# A nanobody interface on a Methylococcales anti-sigma factor antagonist

The nanobody covered a surface of the Methylococcales anti-sigma factor antagonist where the N-terminal strands and their connecting loop lie beside the C-terminal helix. This surface mixed hydrophobic side chains with charged and polar ones. Nothing described here was measured; all structures and outcomes were predicted by computation.

Target sequence: MKIQIKTINGILFLVLEENRLDCRLAIDFKDKVSELVAEGSRLIILDLSAVDFIDSSGIGCLVTSLKLLGPQGRIVIWGLKAPVESMFKLTRMDRVFKLCSSEEQALQAVLN

Starting nanobody sequence: EVQLLESGGGLVQPGGSLRLSCAASGRPISLLVMAWFRQAPGKERELVSEIDLPGKITYADSVKGRFTISRDNSKNTLYLQMNSLKPEDTAVYYCNAVYYTSREDYNYWGQGTLVTVSS

Predicted starting complex, target first:
């Protein structure tokens, strides 16, 4: 799984450099987030701008990742391509995850 | 682009107080790691105090208990309240800001404001 990881002041910048977040990557993604949460991360900015496709397993790993962070944890997502954004809306995950159009907006959102 | 403009420096007697201001423009200071540095004549620039994301404050040992860093997000301004000033605090004081992104870190400096504590 190609993923860029940067931690600044407790804020985790994740850049998924894969074209698909699906059943083949969902477990690896969840396991990586679990490792980072164990190291203390609670605030995540997730860049999905390279992702062309997401399925139910991909959505599920994001939900599981949010639960792992606990009640003080946050995941803000930015860079969704139209097909992926449509999948979030169809599954009502746009009600669960904050979706932003830029990294700066995501940083604002994750910091409140 | 972030621009930083310090003000509030001047001449003060030992034991006196000054408040420095750093007006920021270009980005909200709530998105920046903000700090004060100082450089005394013949010395290297040193960290005085920092506010990080999400707002943790640190102080150099030499100023702890005497200086207070703060910010006003509505005015986009960083402050340094300097009390119980000593001749050793004489320096040019610089405002610093870092904007972190997933790809690069952008580091900005103000022009500095001179603080002279006369002995």
């Amino acid at each position: 799984m190609k993923i860029q990881i940067k931690t600044i002041n407790g804020i985790l910048f994740l850049v998924l450099e894969e074209n698909r977040l699906d059943c083949r990557l969902a477990i690896d993604f969840k396991d990586k987030v679990s490792e980072l949460v164990a190291e203390g991360s609670r605030l995540i900015i997730l860049d999905l701008s390279a992702v062309d496709f997401i399925d139910s397993s991909g959505i599920g790993c994001l939900v599981t990742s949010l639960k792992l962070l606990g009640p003080q944890g946050r995941i803000v997502i930015w860079g969704l391509k139209a097909p992926v954004e449509s999948m979030f809306k169809l599954t009502r995950m746009d009600r669960v995850f904050k979706l932003c159009s830029s990294e700066e907006q995501a940083l604002q959102a994750v910091l409140n | 682009e972030v621009q930083l403009l310090e003000s509030g420096g001047g001449l003060v007697q030992p034991g006196g107080s000054l408040r420095l201001s750093c007006a920021a423009s270009g980005r909200p200071i709530s998105l920046l790691v903000m700090a004060w540095f100082r450089q005394a004549p013949g010395k290297e620039r040193e960290l005085v105090s920092e506010i990080d994301l999400p707002g943790k404050i640190t102080y150099a040992d030499s100023v702890k208990g005497r200086f207070t860093i703060s910010r006003d997000n509505s005015k986009n301004t960083l402050y340094l309240q300097m009390n119980s000033l000593k001749p050793e605090d004489t320096a040019v004081y610089y405002c610093n800001a870092v904007y972190y992104t997933s790809r690069e870190d952008y580091n900005y400096w103000g022009q500095g404001t001179l603080v002279t504590v006369s002995s």

Residues are numbered sequentially along each chain, not by an antibody scheme. In the starting model, the binder's CDR1 loop lay against target helix residues E104, L107 and Q108, while CDR2 met target N9, I11 and L111. CDR3 reached target K6, I8 and F13 on the strands and E103 on the helix. Each candidate was made by editing the best binder so far, called the reference, and was compared with it.

## CDR1 and the C-terminal helix

Once R27H was introduced, the binder was predicted to hold the target more tightly. Binder R27 had formed a salt bridge with target E104, whereas the shorter, mostly neutral histidine only grazed that residue. The contacts did not explain the gain, but the salt bridge was evidently dispensable. This candidate became the reference.

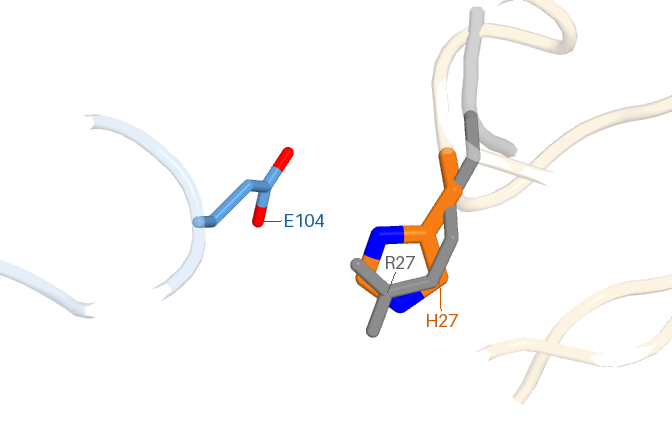
R27H beside target E104, with the old side chain in gray, the new one in orange and target residues in blue. Here and below, any dashes link polar atoms that lie close in one sampled model; a bond that most other predictions lack is treated as absent in the text.

S30Y, placed in the reference, appeared highly unfavorable to predicted binding. The serine in CDR1 had made only faint contact with target Q108 and L111. Tyrosine rested against Q108 and hydrogen-bonded to it, but a backbone hydrogen bond between binder L53 and target N9 disappeared. Accommodating the ring may have shifted the binder at the expense of CDR2.

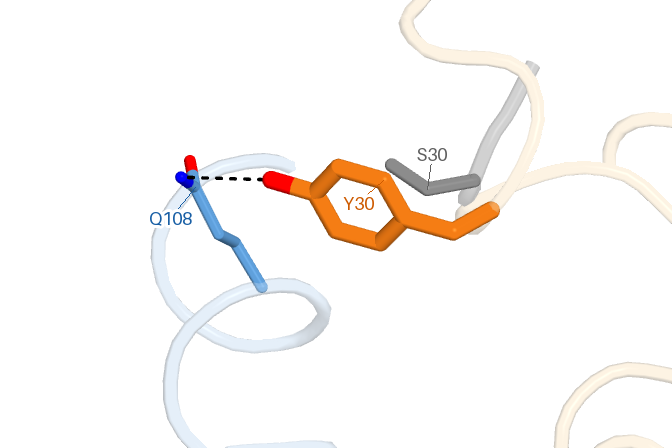
S30Y shown with target Q108.

The H27R/L31K candidate came out far behind the reference in the predictions. Binder H27 had skimmed target E104, and L31 had nestled against E104, L107 and Q108; after the edits, no reliable bound arrangement emerged. Because arginine at position 27 had been compatible with the starting complex, lysine was the likelier cause, perhaps because it put a charge against hydrophobic L107.

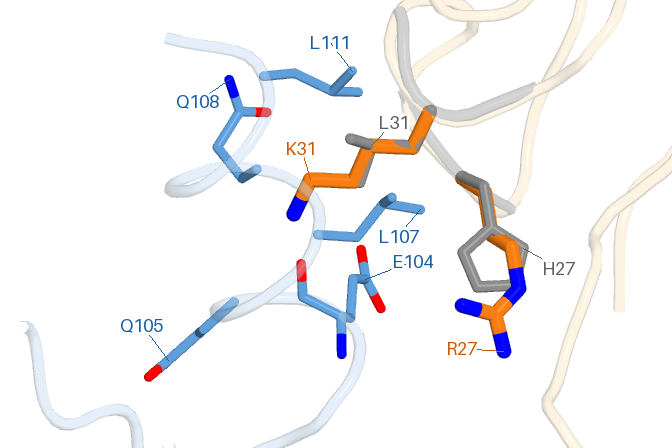
H27R/L31K laid onto the earlier design's pose, with target E104, Q105, L107, Q108 and L111.

## Contacts across the helix, loop and strands

For Y99F, the computed consequence was weaker binding. Both the old and new CDR3 rings sat at the fringe of target E104 and L107. The edit removed only a hydroxyl group, and the unchanged contacts offered no explanation for the loss.

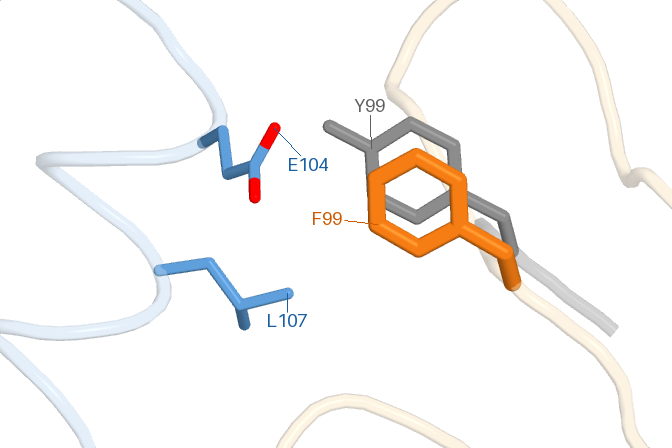
Y99F near target E104 and L107.

With D52S in place, the binder was expected to bind more loosely. This CDR2 position lay against target loop residue N9 as either aspartate or serine. Keeping that contact was therefore not enough; the carboxylate may have helped to shape CDR2 or suited its polar surroundings.

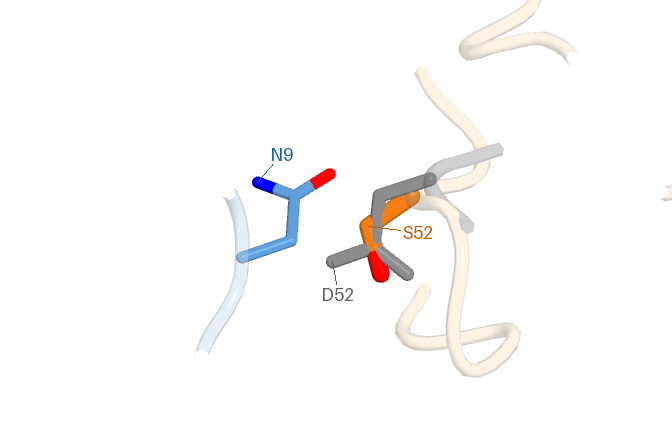
D52S next to target N9.

T101F seemed strongly detrimental to modelled binding. Binder T101 had made a backbone hydrogen bond with target K6, and the phenylalanine candidate could not be placed on the target with confidence. A backbone bond can still depend on the side chain: threonine's branching favors an extended conformation, and a large ring may have disturbed or crowded this part of CDR3.

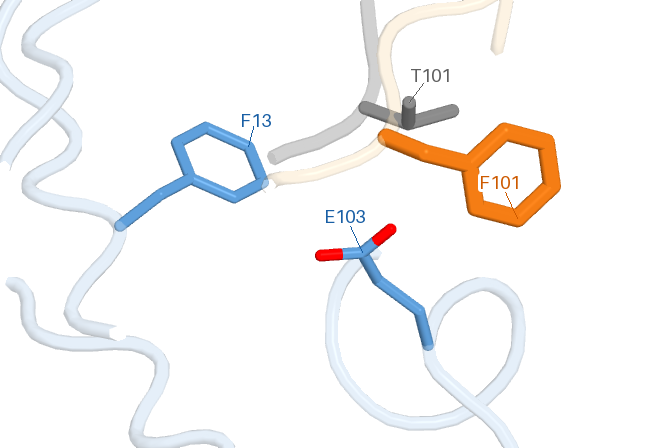
T101F with target F13 and E103.

When D52E/S102Q was evaluated, its predicted binding fell far short of the reference. Binder D52 had leaned on target N9, while S102 had fitted against F13 and formed two hydrogen bonds with E103, one through the backbone. The candidate yielded no dependable complex. Both edits lengthened a side chain, possibly beyond the available room, but their effects could not be separated.

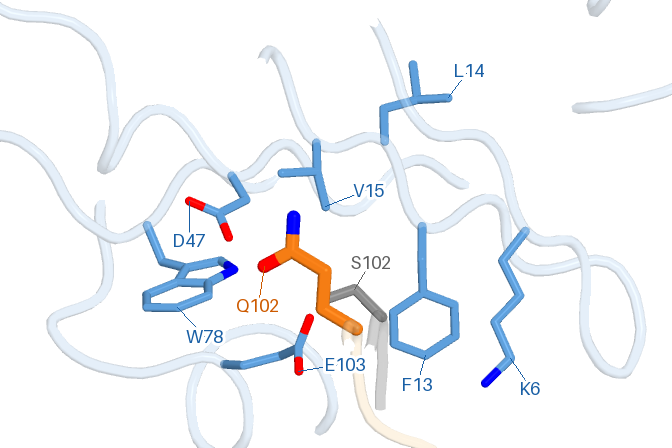
S102Q laid onto the earlier design's pose, with target K6, F13, L14, V15, D47, W78 and E103.

For L31W/Y100F, the predicted result was a large loss of binding. Binder L31 had covered target E104, L107 and Q108, and Y100 had rested on target I8, but the edited binder's position was uncertain. Tryptophan may have been too bulky for the helix surface, or the tyrosine hydroxyl may have mattered. Neither edit was examined alone.

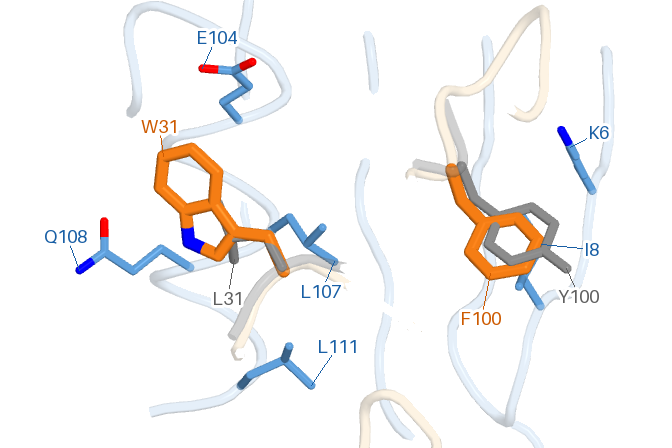
L31W/Y100F with target K6, I8, E104, L107, Q108 and L111.

## CDR3 where the strands meet the helix

Once S102L was made, the binder was predicted to bind far more loosely. No credible bound model replaced the one in which serine had met target F13 and E103. Leucine might seem a good partner for phenylalanine, but it needs more space than serine and has no hydroxyl to offer E103. Either difference could have accounted for the loss.

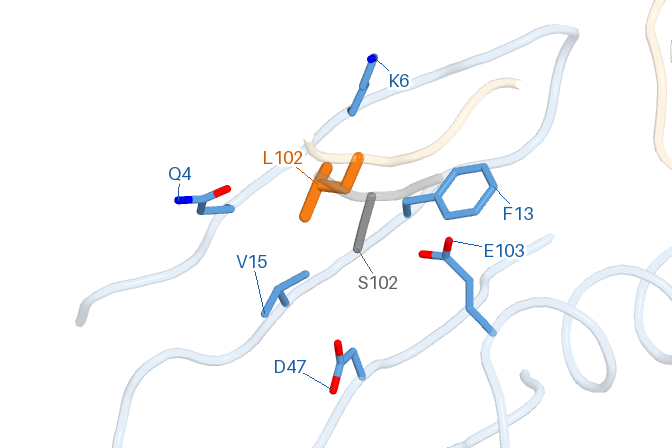
S102L among target Q4, K6, F13, V15, D47 and E103.

S102D appeared severely unfavorable to computed binding. The serine's contacts with target F13 and E103 again gave way to an unresolved complex. Aspartate is fairly small and polar, but its carboxylate cannot donate a hydrogen bond and would probably repel E103. Together, the candidates at this position suggested a need for a small, neutral hydrogen-bond donor.

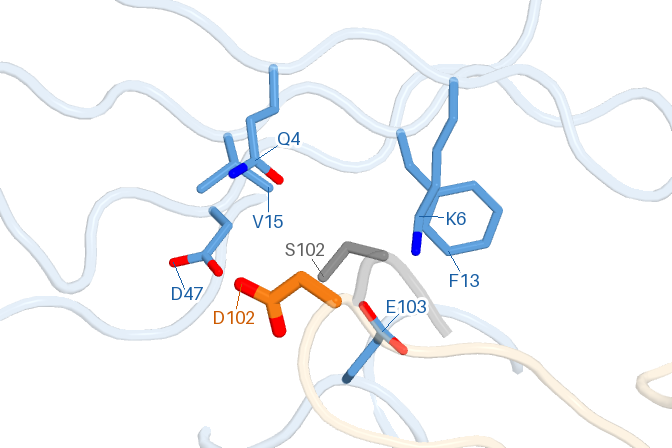
S102D among target Q4, K6, F13, V15, D47 and E103.

In the predictions, T101Y trailed the reference by a wide margin. Threonine had supplied the backbone hydrogen bond to target K6, whereas tyrosine left the binder without a trustworthy placement. The similar results for tyrosine and phenylalanine pointed to ring bulk or lost branching as the problem, which an added hydroxyl did not relieve.

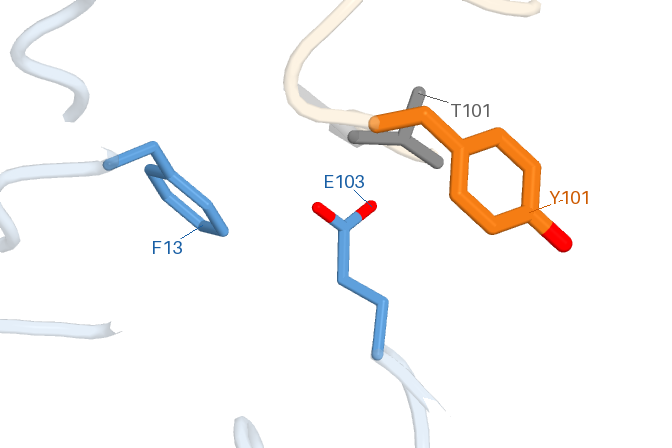
T101Y with target F13 and E103.

The modelled effect of D105I was a steep decline in binding. Binder D105 had formed a salt bridge with target K6, which isoleucine cannot do, and the candidate had no well-defined binding mode. Unlike the salt bridge given up in CDR1, this charge pair seemed important, perhaps because it secured the same lysine that binder T101 engaged.

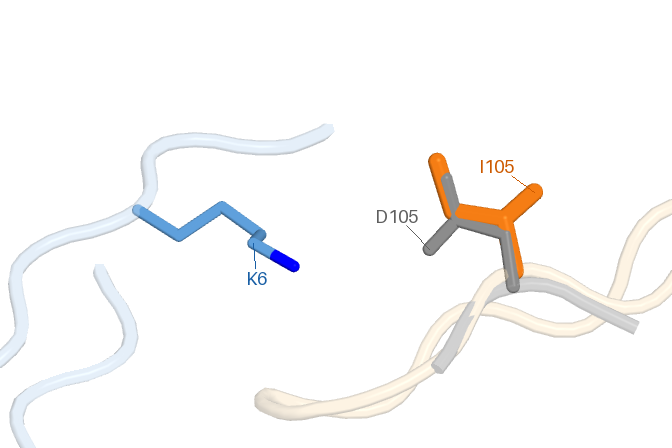
D105I beside target K6.

With Y100Q introduced, the binder was expected to hold the target much more weakly. The tyrosine had lain against target I8, while the glutamine candidate could not be positioned reliably. A flexible polar amide was probably a poor substitute for a broad ring over this hydrophobic strand residue.

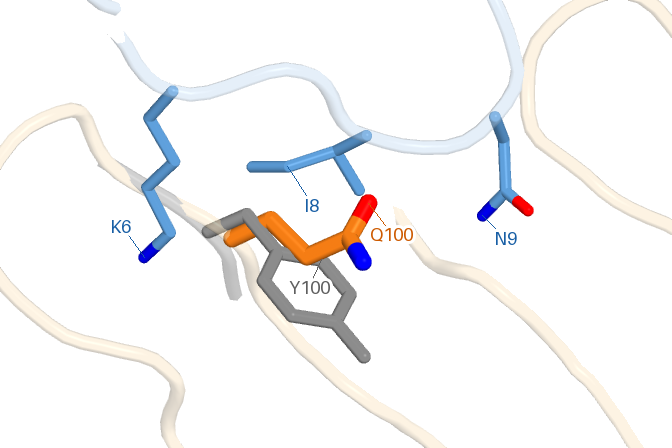
Y100Q with target K6, I8 and N9.

Y99I, set into the reference, seemed very damaging to predicted binding. Tyrosine had brushed target E104 and L107, whereas isoleucine kept no consistent contact with the target. The backbone hydrogen bond from binder L53 to target N9 was also lost. The ring may thus have supported the arrangement of the binding loops, a role consistent with the milder loss for phenylalanine.

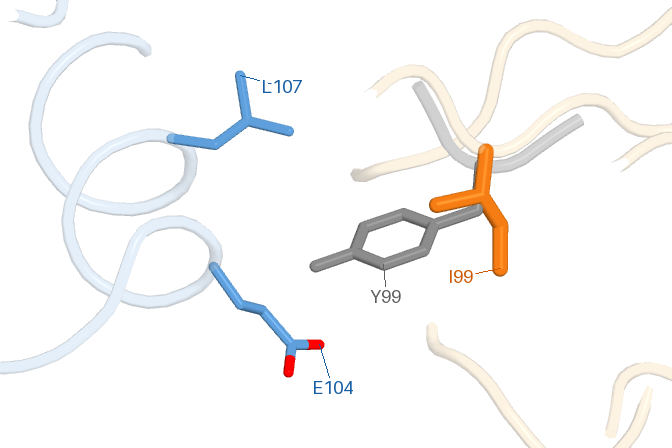
Y99I near target E104 and L107.

## CDR2 and the patch beside target N9

When P54L was evaluated, it came out ahead of the reference in predicted binding. Proline had pressed against target N9, while leucine made light contact across N9, I11, L43 and L111, although binder L53 lost its close contact with L111. Extending a nonpolar side chain toward this hydrophobic patch may have helped, as may releasing proline's backbone constraint. The reference now carried R27H/P54L.

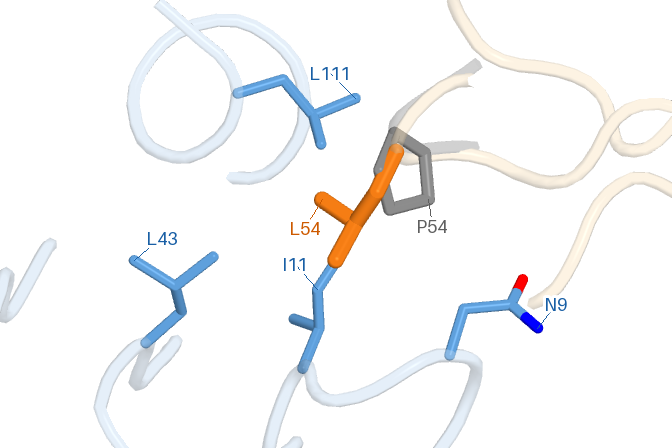
P54L with target N9, I11, L43 and L111.

For L54D, the computed outcome was much weaker binding. Aspartate retained only a glancing contact with target N9 and no longer reached I11, L43 or L111. Binder L53 also lost its backbone hydrogen bond to N9. The cost of bringing a charge near three hydrophobic side chains was a plausible reason.

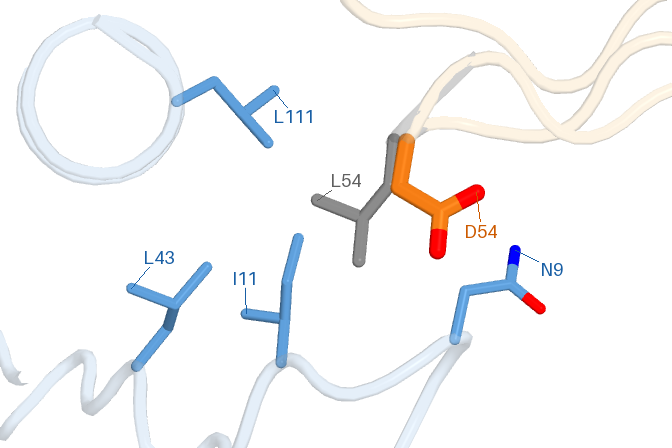
L54D with target N9, I11, L43 and L111.

## The strand and helix edges

Once the binder carried E104R, it was predicted to bind about as before. This CDR3 residue, distinct from target E104, made only marginal contact with target K6 in either form. Reversing a charge near lysine might have been costly, so the indifference suggested a side chain facing mostly into solvent. The edit was not carried forward.

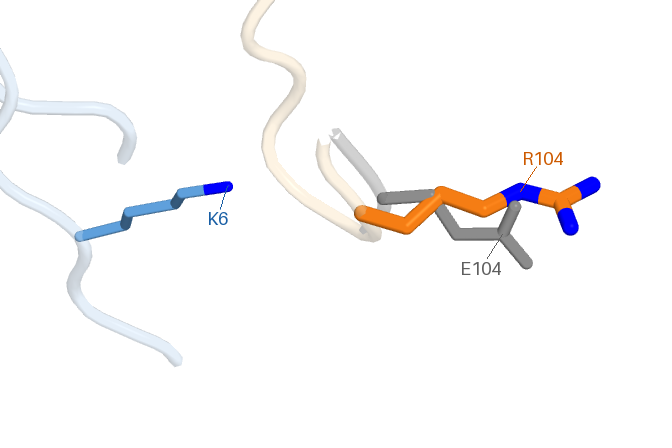
Binder edit E104R beside target K6.

S30Y/L31I, placed in the reference, appeared favorable to predicted binding. Binder S30 had only skirted target L111, whereas Y30 lay along Q108, L111 and N112 and hydrogen-bonded to N112. Binder I31 kept leucine's contacts with target E104, L107 and Q108 and added L111. Elsewhere, binder H27 settled against target E104 with a hydrogen bond, and binder L53 regained its contact with L111. Both edits were kept.

S30Y alone had fared very poorly in the earlier reference, where its hydrogen bond went to target Q108. The neighboring isoleucine may have allowed the ring to sit differently, but P54L had also been added in the meantime. The gain therefore could not be assigned to either CDR1 edit individually.

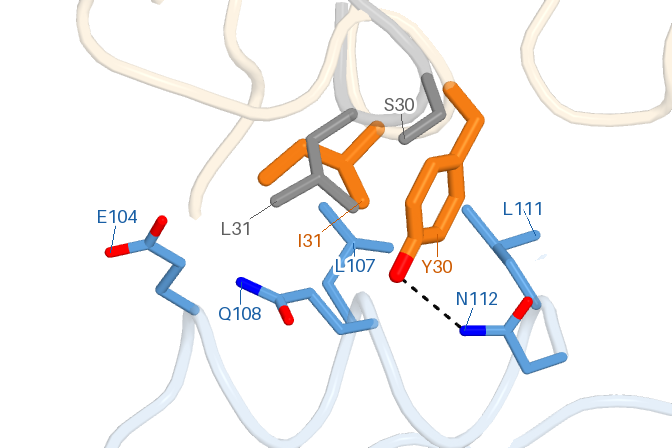
S30Y/L31I with target E104, L107, Q108, L111 and N112.

## The assembled interface

The best design carried R27H/S30Y/L31I/P54L. Its predicted binding was far better than that of the starting nanobody, and its interface was modelled with confidence. All retained edits lay in CDR1 and CDR2, where L54 now sat firmly against target N9 and I11.

Final nanobody sequence: EVQLLESGGGLVQPGGSLRLSCAASGHPIYILVMAWFRQAPGKERELVSEIDLLGKITYADSVKGRFTISRDNSKNTLYLQMNSLKPEDTAVYYCNAVYYTSREDYNYWGQGTLVTVSS

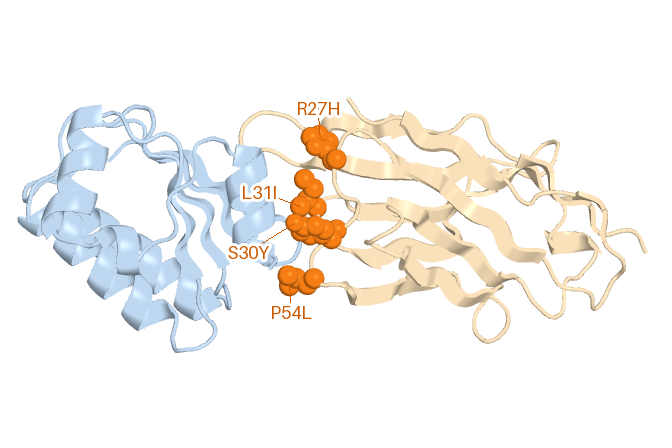
The whole final complex, with the target in pale blue, the binder in pale orange and side chains that differ from the start as orange spheres.

Where the target's strands met its helix, the predictions favored the original CDR3 chemistry. This meant an aromatic Y100 over target I8, a compact T101 with its backbone bond to target K6, a small hydroxyl-bearing S102 at target F13 and E103, and an acidic D105 paired with K6. Binder Y99 was preferred despite its sparse contacts, while binder position 104 tolerated either charge.

Around the target's loop and helix, the predictions favored aspartate at binder position 52 and leucines at 53 and 54 over target N9 and its hydrophobic neighbors. In CDR1, they favored histidine at 27 facing target E104, and tyrosine at 30 together with isoleucine at 31 along the end of the helix. They argued against charge at binder positions 31 and 54, aromatic bulk at 101, larger or acidic side chains at 102, and removal of the rings at 99 and 100 or the acid at 105. They also favored preserving the backbone hydrogen bond between binder L53 and target N9, whose loss accompanied large predicted setbacks from edits in all three loops.